Researcher: The target is Alba, an archaeal DNA- and RNA-binding protein, and the site is a mostly helical, largely hydrophobic patch on its surface.

Target sequence: MANKSSTESEGTKAEAQKAKAPGEENVIYVGSKPPMSYVMACLVQLNGGAPSVTLKARGRAISGAVDVAEMLRNRFMKDALKVKSINISTEQLEAEGGRMKNVSAIEIVLEKK

Starting minibinder, 76 residues: SFPEDDALGLSPAEQRRARRLARALVDYMREEGMSFEEIAEQIDKMEEQSRGKSPQWTLVALSMRRTLERNREAAQ

Modeller: The site includes target M36, M40, L43, V44 and F76, along with polar S37, N47 and R75. All structures here, and all judgments of whether binding rises, falls or holds, are computed rather than measured. Each mutant is compared with the best design so far, the template.

Researcher: Binder Q49, in helix 3, grazes target M40, A41 and V44. Estimate whether Q49N improves, impairs or maintains binding.

Modeller: Likely impairs it greatly. No reliable complex is predicted, and the loss of such light contacts hardly explains why.

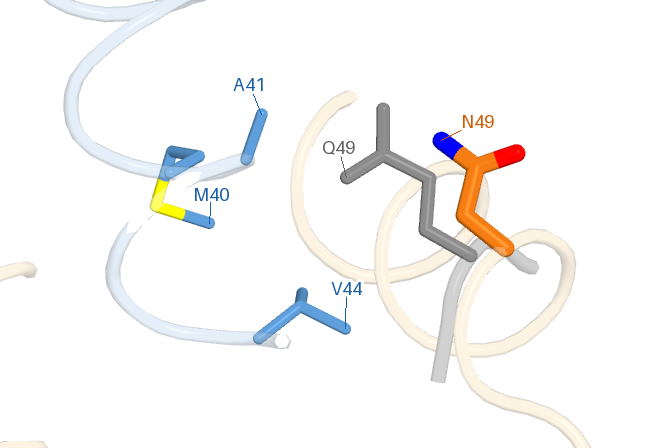
Q49N beside target M40, A41 and V44, with the old side chain gray, the new one orange and target residues blue. Throughout, dashed lines are the polar contacts of just the one model drawn; the text counts only contacts that most of the models share.

Researcher: Binder E31, in helix 2, forms a salt bridge with target R75. Does E31D make a better binder?

Modeller: No, a far worse one is predicted, with no dependable placement on the target. Aspartate keeps the charge but holds it nearer the backbone, where it may be poorly accommodated.

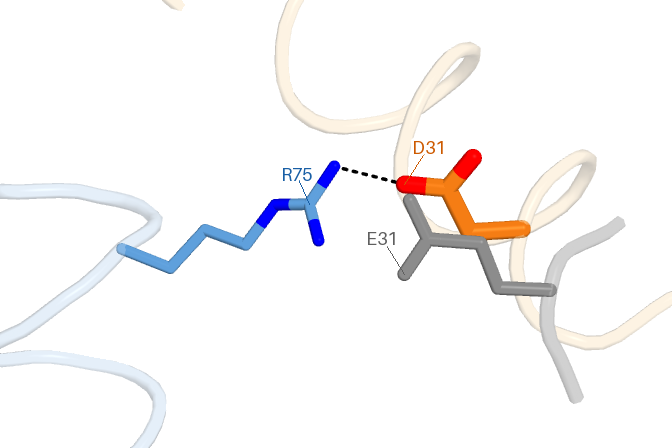
E31D beside target R75.

Researcher: In binder helix 3, Q42 brushes target S37 and M46 rests on target M40. Tell me whether Q42Y/M46F leaves binding better or worse.

Modeller: Better, as modelled, so this becomes the template. Y42 lies against target M36, S37 and M40 and hydrogen-bonds to S37, while F46 covers target M40 and V44. The rings probably bury more hydrophobic surface, though neither replacement can be credited alone.

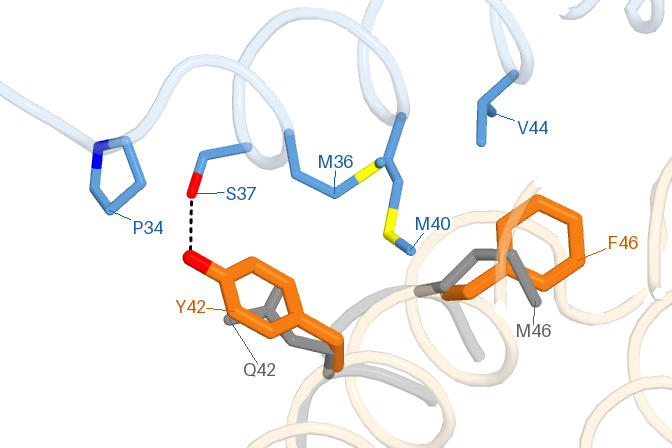
Q42Y/M46F with target P34, M36, S37, M40 and V44.

Researcher: Binder A18, in helix 2, has no lasting target contact. What is your estimate for A18Q?

Modeller: It likely maintains binding, so the template stays. Q18 hydrogen-bonds to target N47, and binder S54 gains a bond to that residue's backbone. These may only repay the cost of displacing water.

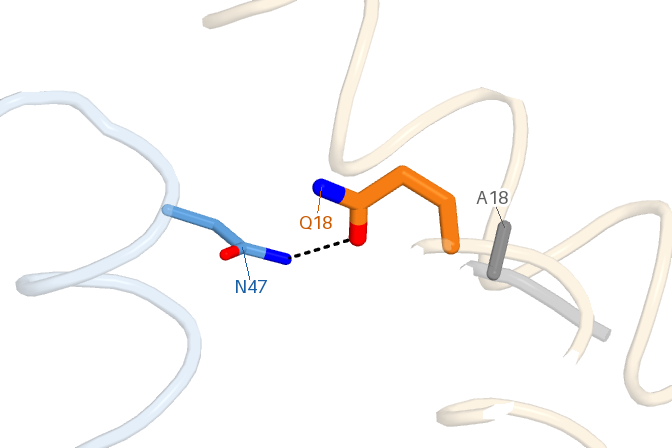
A18Q beside target N47.

Researcher: Binder Y42 contacts target M36 and M40 and hydrogen-bonds to S37. Is Y42R an improvement?

Modeller: No, predicted binding is weaker. Arginine only skims target P34 and M36, and the hydrogen bond disappears. A flexible, charged chain seems a poor substitute for a ring against methionines.

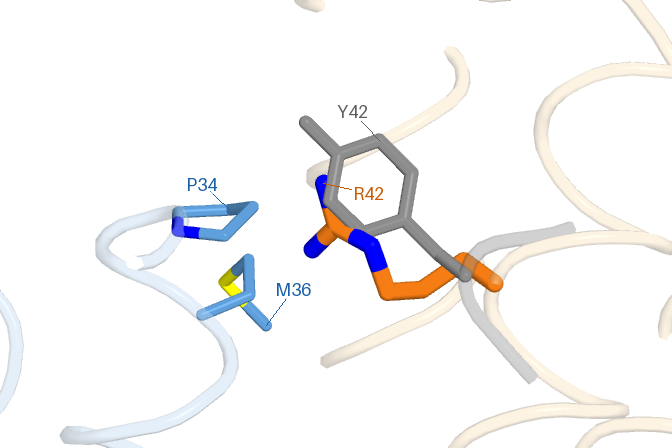
Y42R near target P34 and M36, with the old binder overlaid on the new pose.

Researcher: Binder L25, in helix 2, sits against target M36, L43 and F76. Does L25F leave binding better or worse?

Modeller: Far worse, by prediction. Phenylalanine keeps those partners and adds target V39 and M40, so lost contacts are not the explanation. The ring may be too bulky for the helices to settle together.

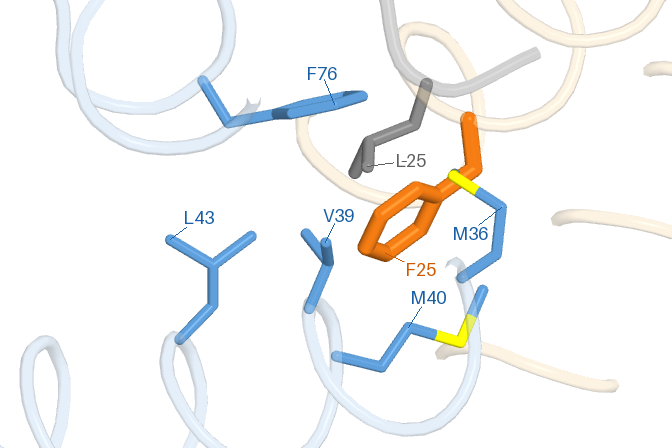
L25F among target M36, V39, M40, L43 and F76.

Researcher: Binder F46 covers target M40 and V44. Estimate the effect of F46Y.

Modeller: It likely improves binding, and is carried forward. The ring keeps both contacts and gains a hydrogen bond to the backbone of target S37, plausibly the hydroxyl's contribution. Elsewhere, binder S54 bonds to the backbone of target N47, and binder L25 leaves target M36.

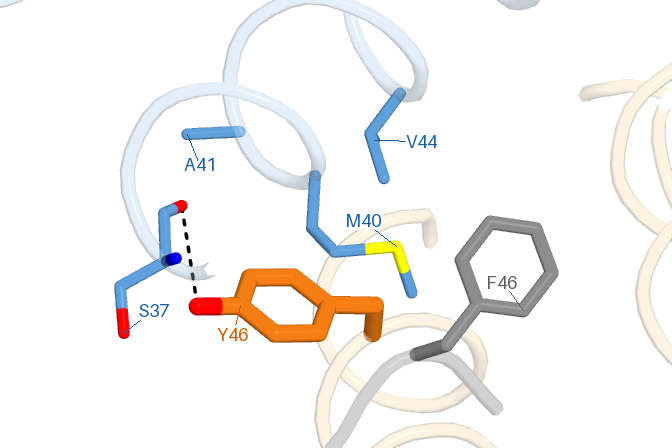
F46Y with target S37, M40, A41 and V44.

Researcher: Binder S54 makes that bond to target N47 from a loop. Does S54T make a better binder?

Modeller: No, a worse one is expected. Threonine loses the bond, perhaps because its extra methyl turns the hydroxyl away. Binder W57 also loses target L43, although binder M64 reaches target M40.

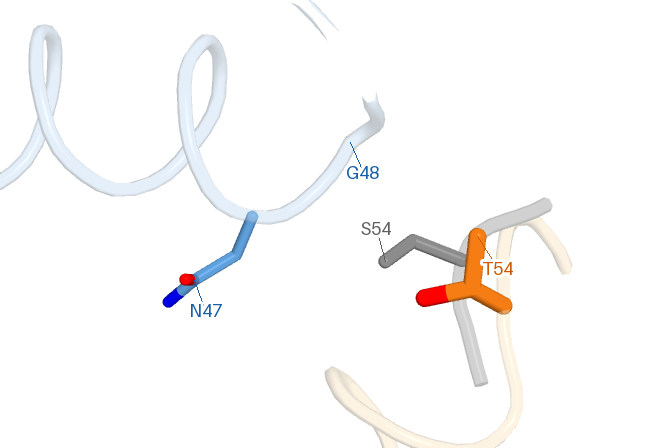
S54T beside target N47 and G48.

Researcher: Binder L21, in helix 2, nestles against target L43 and F76. Tell me how L21I compares with the template.

Modeller: Far worse, as computed. Isoleucine only grazes target L43, N47 and F76, though binder L25 regains target M36. Branching next to the backbone probably gives the wrong shape for this surface.

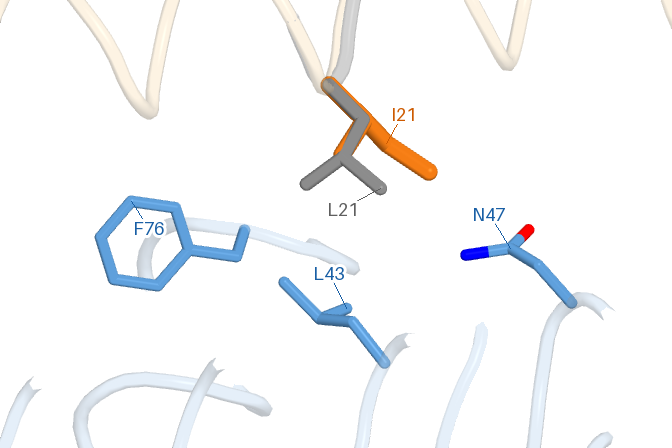
L21I near target L43, N47 and F76, with the old binder overlaid on the new pose.

Researcher: Binder A24, in helix 2, touches target F76, while binder Y42 meets target M36 and M40 and bonds to S37. Estimate what A24Y/Y42Q does.

Modeller: It likely impairs binding severely, and no convincing complex emerges. Crowding at position 24, loss of the ring at 42, or both could be responsible.

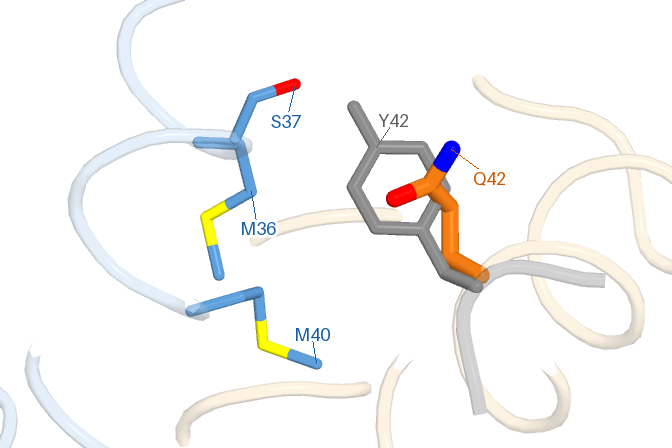
Y42Q near target M36, S37 and M40, with the mutant overlaid on the earlier design's pose.

Researcher: Starting from those same contacts of binder Y42, does Y42F give a better binder?

Modeller: No, the prediction is worse. The ring still meets target M36 and M40 but cannot hydrogen-bond to S37, suggesting that the hydroxyl matters in this template.

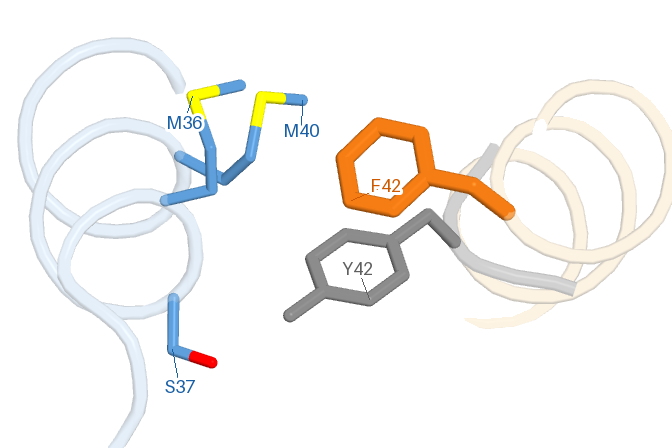
Y42F with target M36, S37 and M40.

Researcher: Binder W57, in helix 4, spans target M40, L43, V44 and N47. Is binding better or worse with W57L?

Modeller: Better, by prediction, making this the template. Leucine contacts target V44, N47 and G48. Binder M29 gains target M40, and binder Q49 and S50 gain target V44, while binder L25 and Q56 lose target M40 and N47, respectively. The smaller side chain may let helix 3 settle closer.

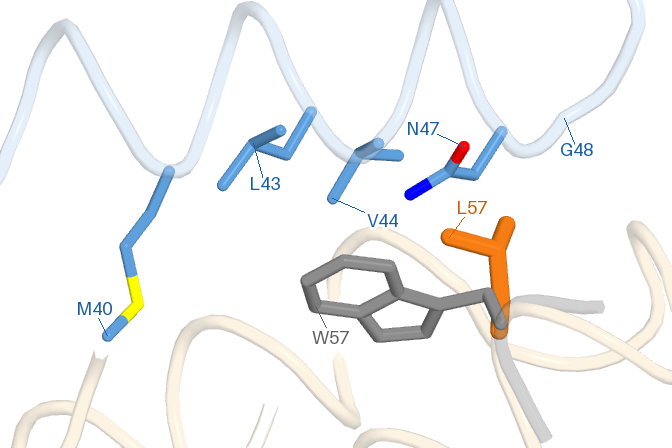
W57L among target M40, L43, V44, N47 and G48.

Researcher: Binder A61, also in helix 4, makes no consistent target contact. Would A61I improve, impair or maintain binding?

Modeller: Likely impair it. Isoleucine makes no steady contact either, but binder K53 replaces Q49 against target V44, and binder L57 loses target G48. The added bulk may act indirectly by shifting the binder's helices.

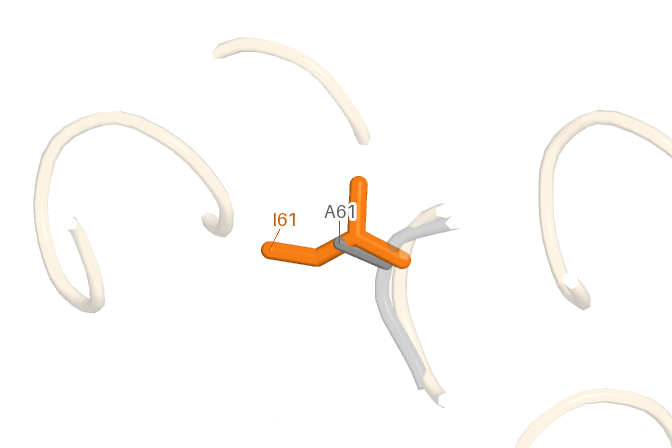
A61I, with no target residue near enough to draw.

Researcher: Binder S50, in helix 3, touches target V44. Does S50Y make a better binder?

Modeller: No, a much worse one, as modelled. Tyrosine still touches V44 and binder L25 regains target M40, but binder M29 loses target M36 and M40, and binder Y42 loses target M36. The ring may wedge the interface out of alignment.

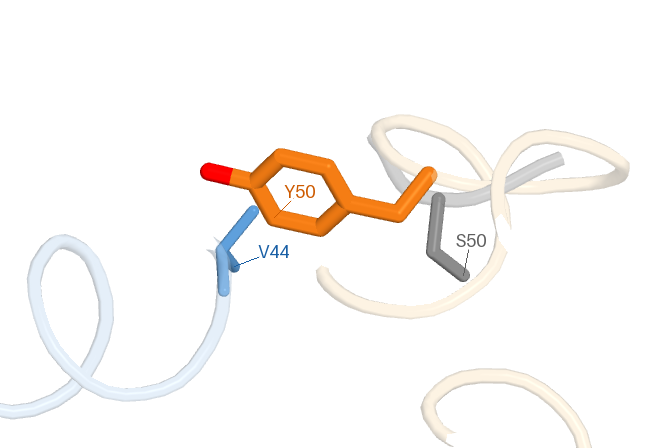
S50Y beside target V44, with the old binder overlaid on the new pose.

Researcher: Binder M29, in helix 2, lies against target M36 and M40. Tell me whether M29F leaves binding better or worse.

Modeller: Worse, in the prediction. Both partners remain, so the contacts don't explain it. Flexible methionine may fit here more easily than a rigid ring.

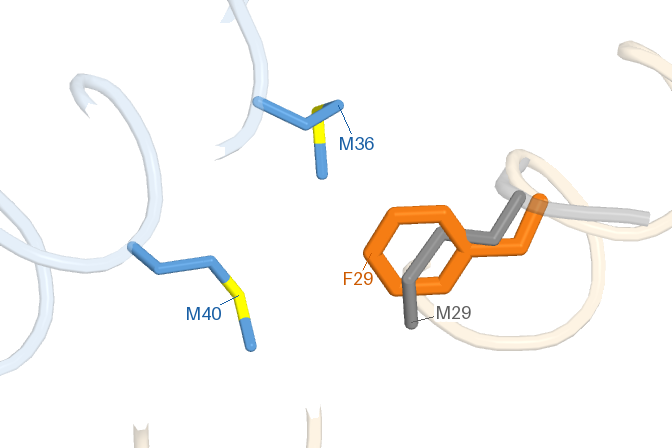
M29F with target M36 and M40.

Researcher: Binder S54 bonds to the backbone of target N47. Estimate the effect of S54N.

Modeller: It likely maintains binding, and serine stays. Asparagine bonds to the backbones of target N47 and G48, while binder Y42 loses target M40. The gain and loss may cancel.

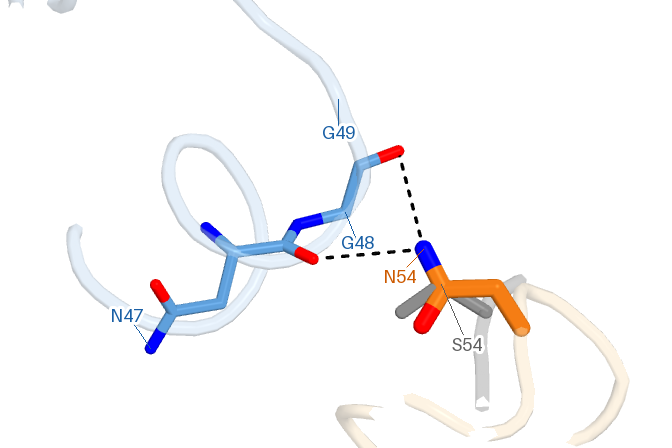
S54N beside target N47, G48 and G49.

Researcher: Binder E31 still pairs with target R75. Does E31N make a better binder?

Modeller: No, predicted binding is about the same, so glutamate stays. Asparagine has no persistent target contact, while binder K53 gains target V44. The salt bridge looks dispensable here, so shortening alone may not explain E31D, which was made on an earlier template.

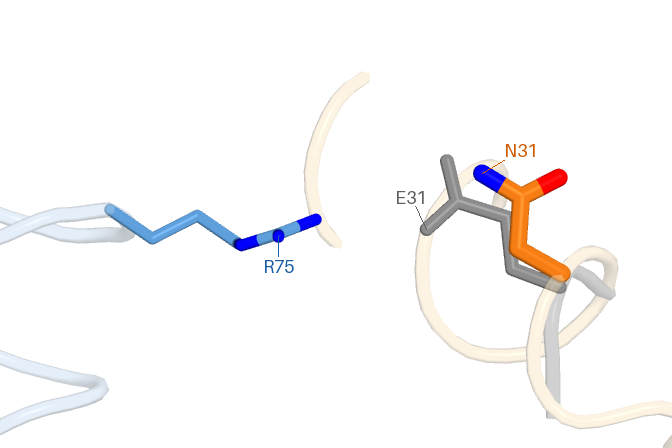
E31N beside target R75.

Researcher: Binder Y28, in helix 2, lies across target M36, M71, R75 and F76. Better or worse with Y28W?

Modeller: Neither; computed binding looks about equal, and tyrosine is kept. Tryptophan meets the same residues, suggesting that either aromatic face can cover this patch.

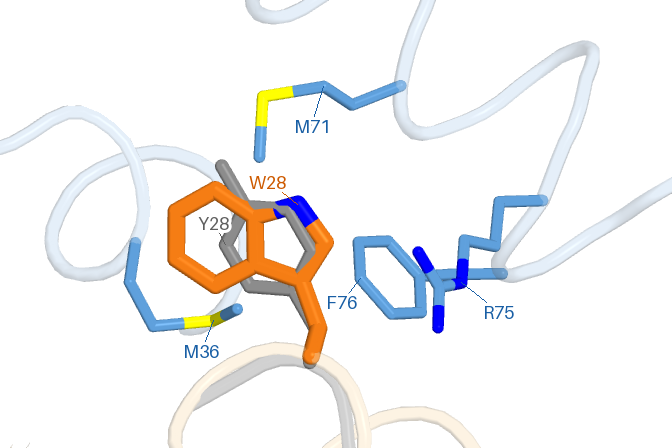
Y28W among target M36, M71, R75 and F76.

Researcher: Binder M29 contacts target M36 and M40, and binder L57 contacts target V44, N47 and G48. Estimate how M29F/L57M fares.

Modeller: It likely impairs binding greatly. F29 keeps only target M36, and M57 trades target G48 for L43. Binder Q49 and S50 lose target V44, although binder L25 and Q56 regain target M40 and N47, and binder Y42 bonds to the backbone of target M36. M29F was already unfavorable alone, and the longer side chain at 57 may additionally undo the fit that leucine allowed.

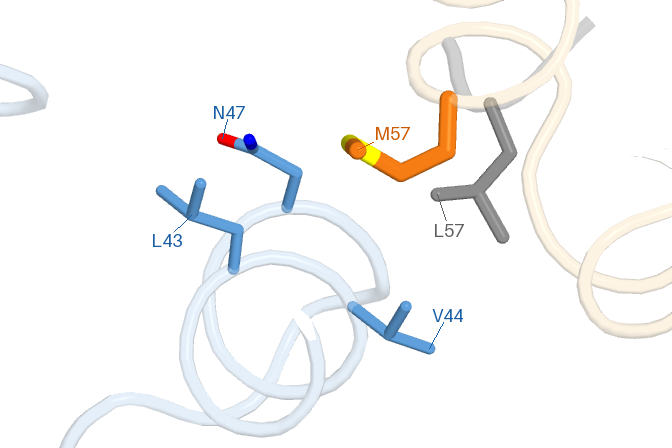
L57M near target L43, V44 and N47, with the old binder overlaid on the new pose.

Researcher: Which design ranks best overall?

Modeller: The one carrying Q42Y/M46Y/W57L. It is predicted to bind far better than the start, with a confidently modelled interface.

Its sequence: SFPEDDALGLSPAEQRRARRLARALVDYMREEGMSFEEIAEYIDKYEEQSRGKSPQLTLVALSMRRTLERNREAAQ

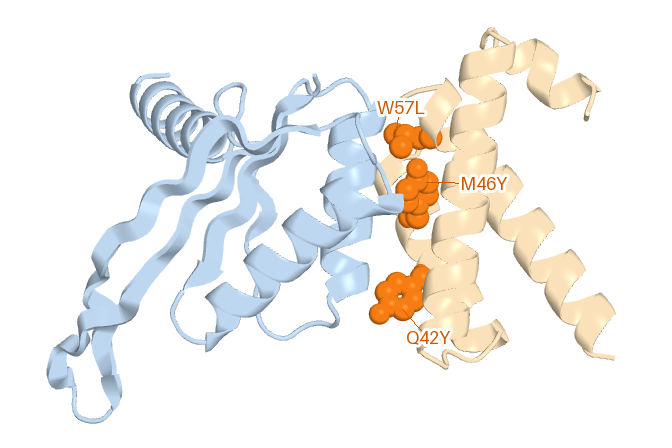
The final complex, with the target pale blue, the binder pale orange and side chains that differ from the start as orange spheres.

Researcher: What does this target want from a binder?

Modeller: The predictions favor a closely fitted hydrophobic face. On binder helix 2, that means leucines at 21 and 25 against target L43 and F76, tyrosine or tryptophan at 28, and methionine at 29 against target M36 and M40. On helix 3, they favor tyrosines at 42 and 46, covering target M36, S37, M40 and V44. Each outranked phenylalanine while hydrogen-bonding to target S37, although neither bond appears in the final model.

They also favor leucine at binder 57, beside target V44, and serine or asparagine at binder 54 to bond to the backbone of target N47. Binder 31 tolerates glutamate or asparagine.

In the binder, the predictions argue against added bulk at 25, 29, 50 and 61, and possibly 24; branching near the backbone at 21 and 54; and arginine at 42, aspartate at 31 or asparagine at 49. Fit appears to matter more than touching additional target residues.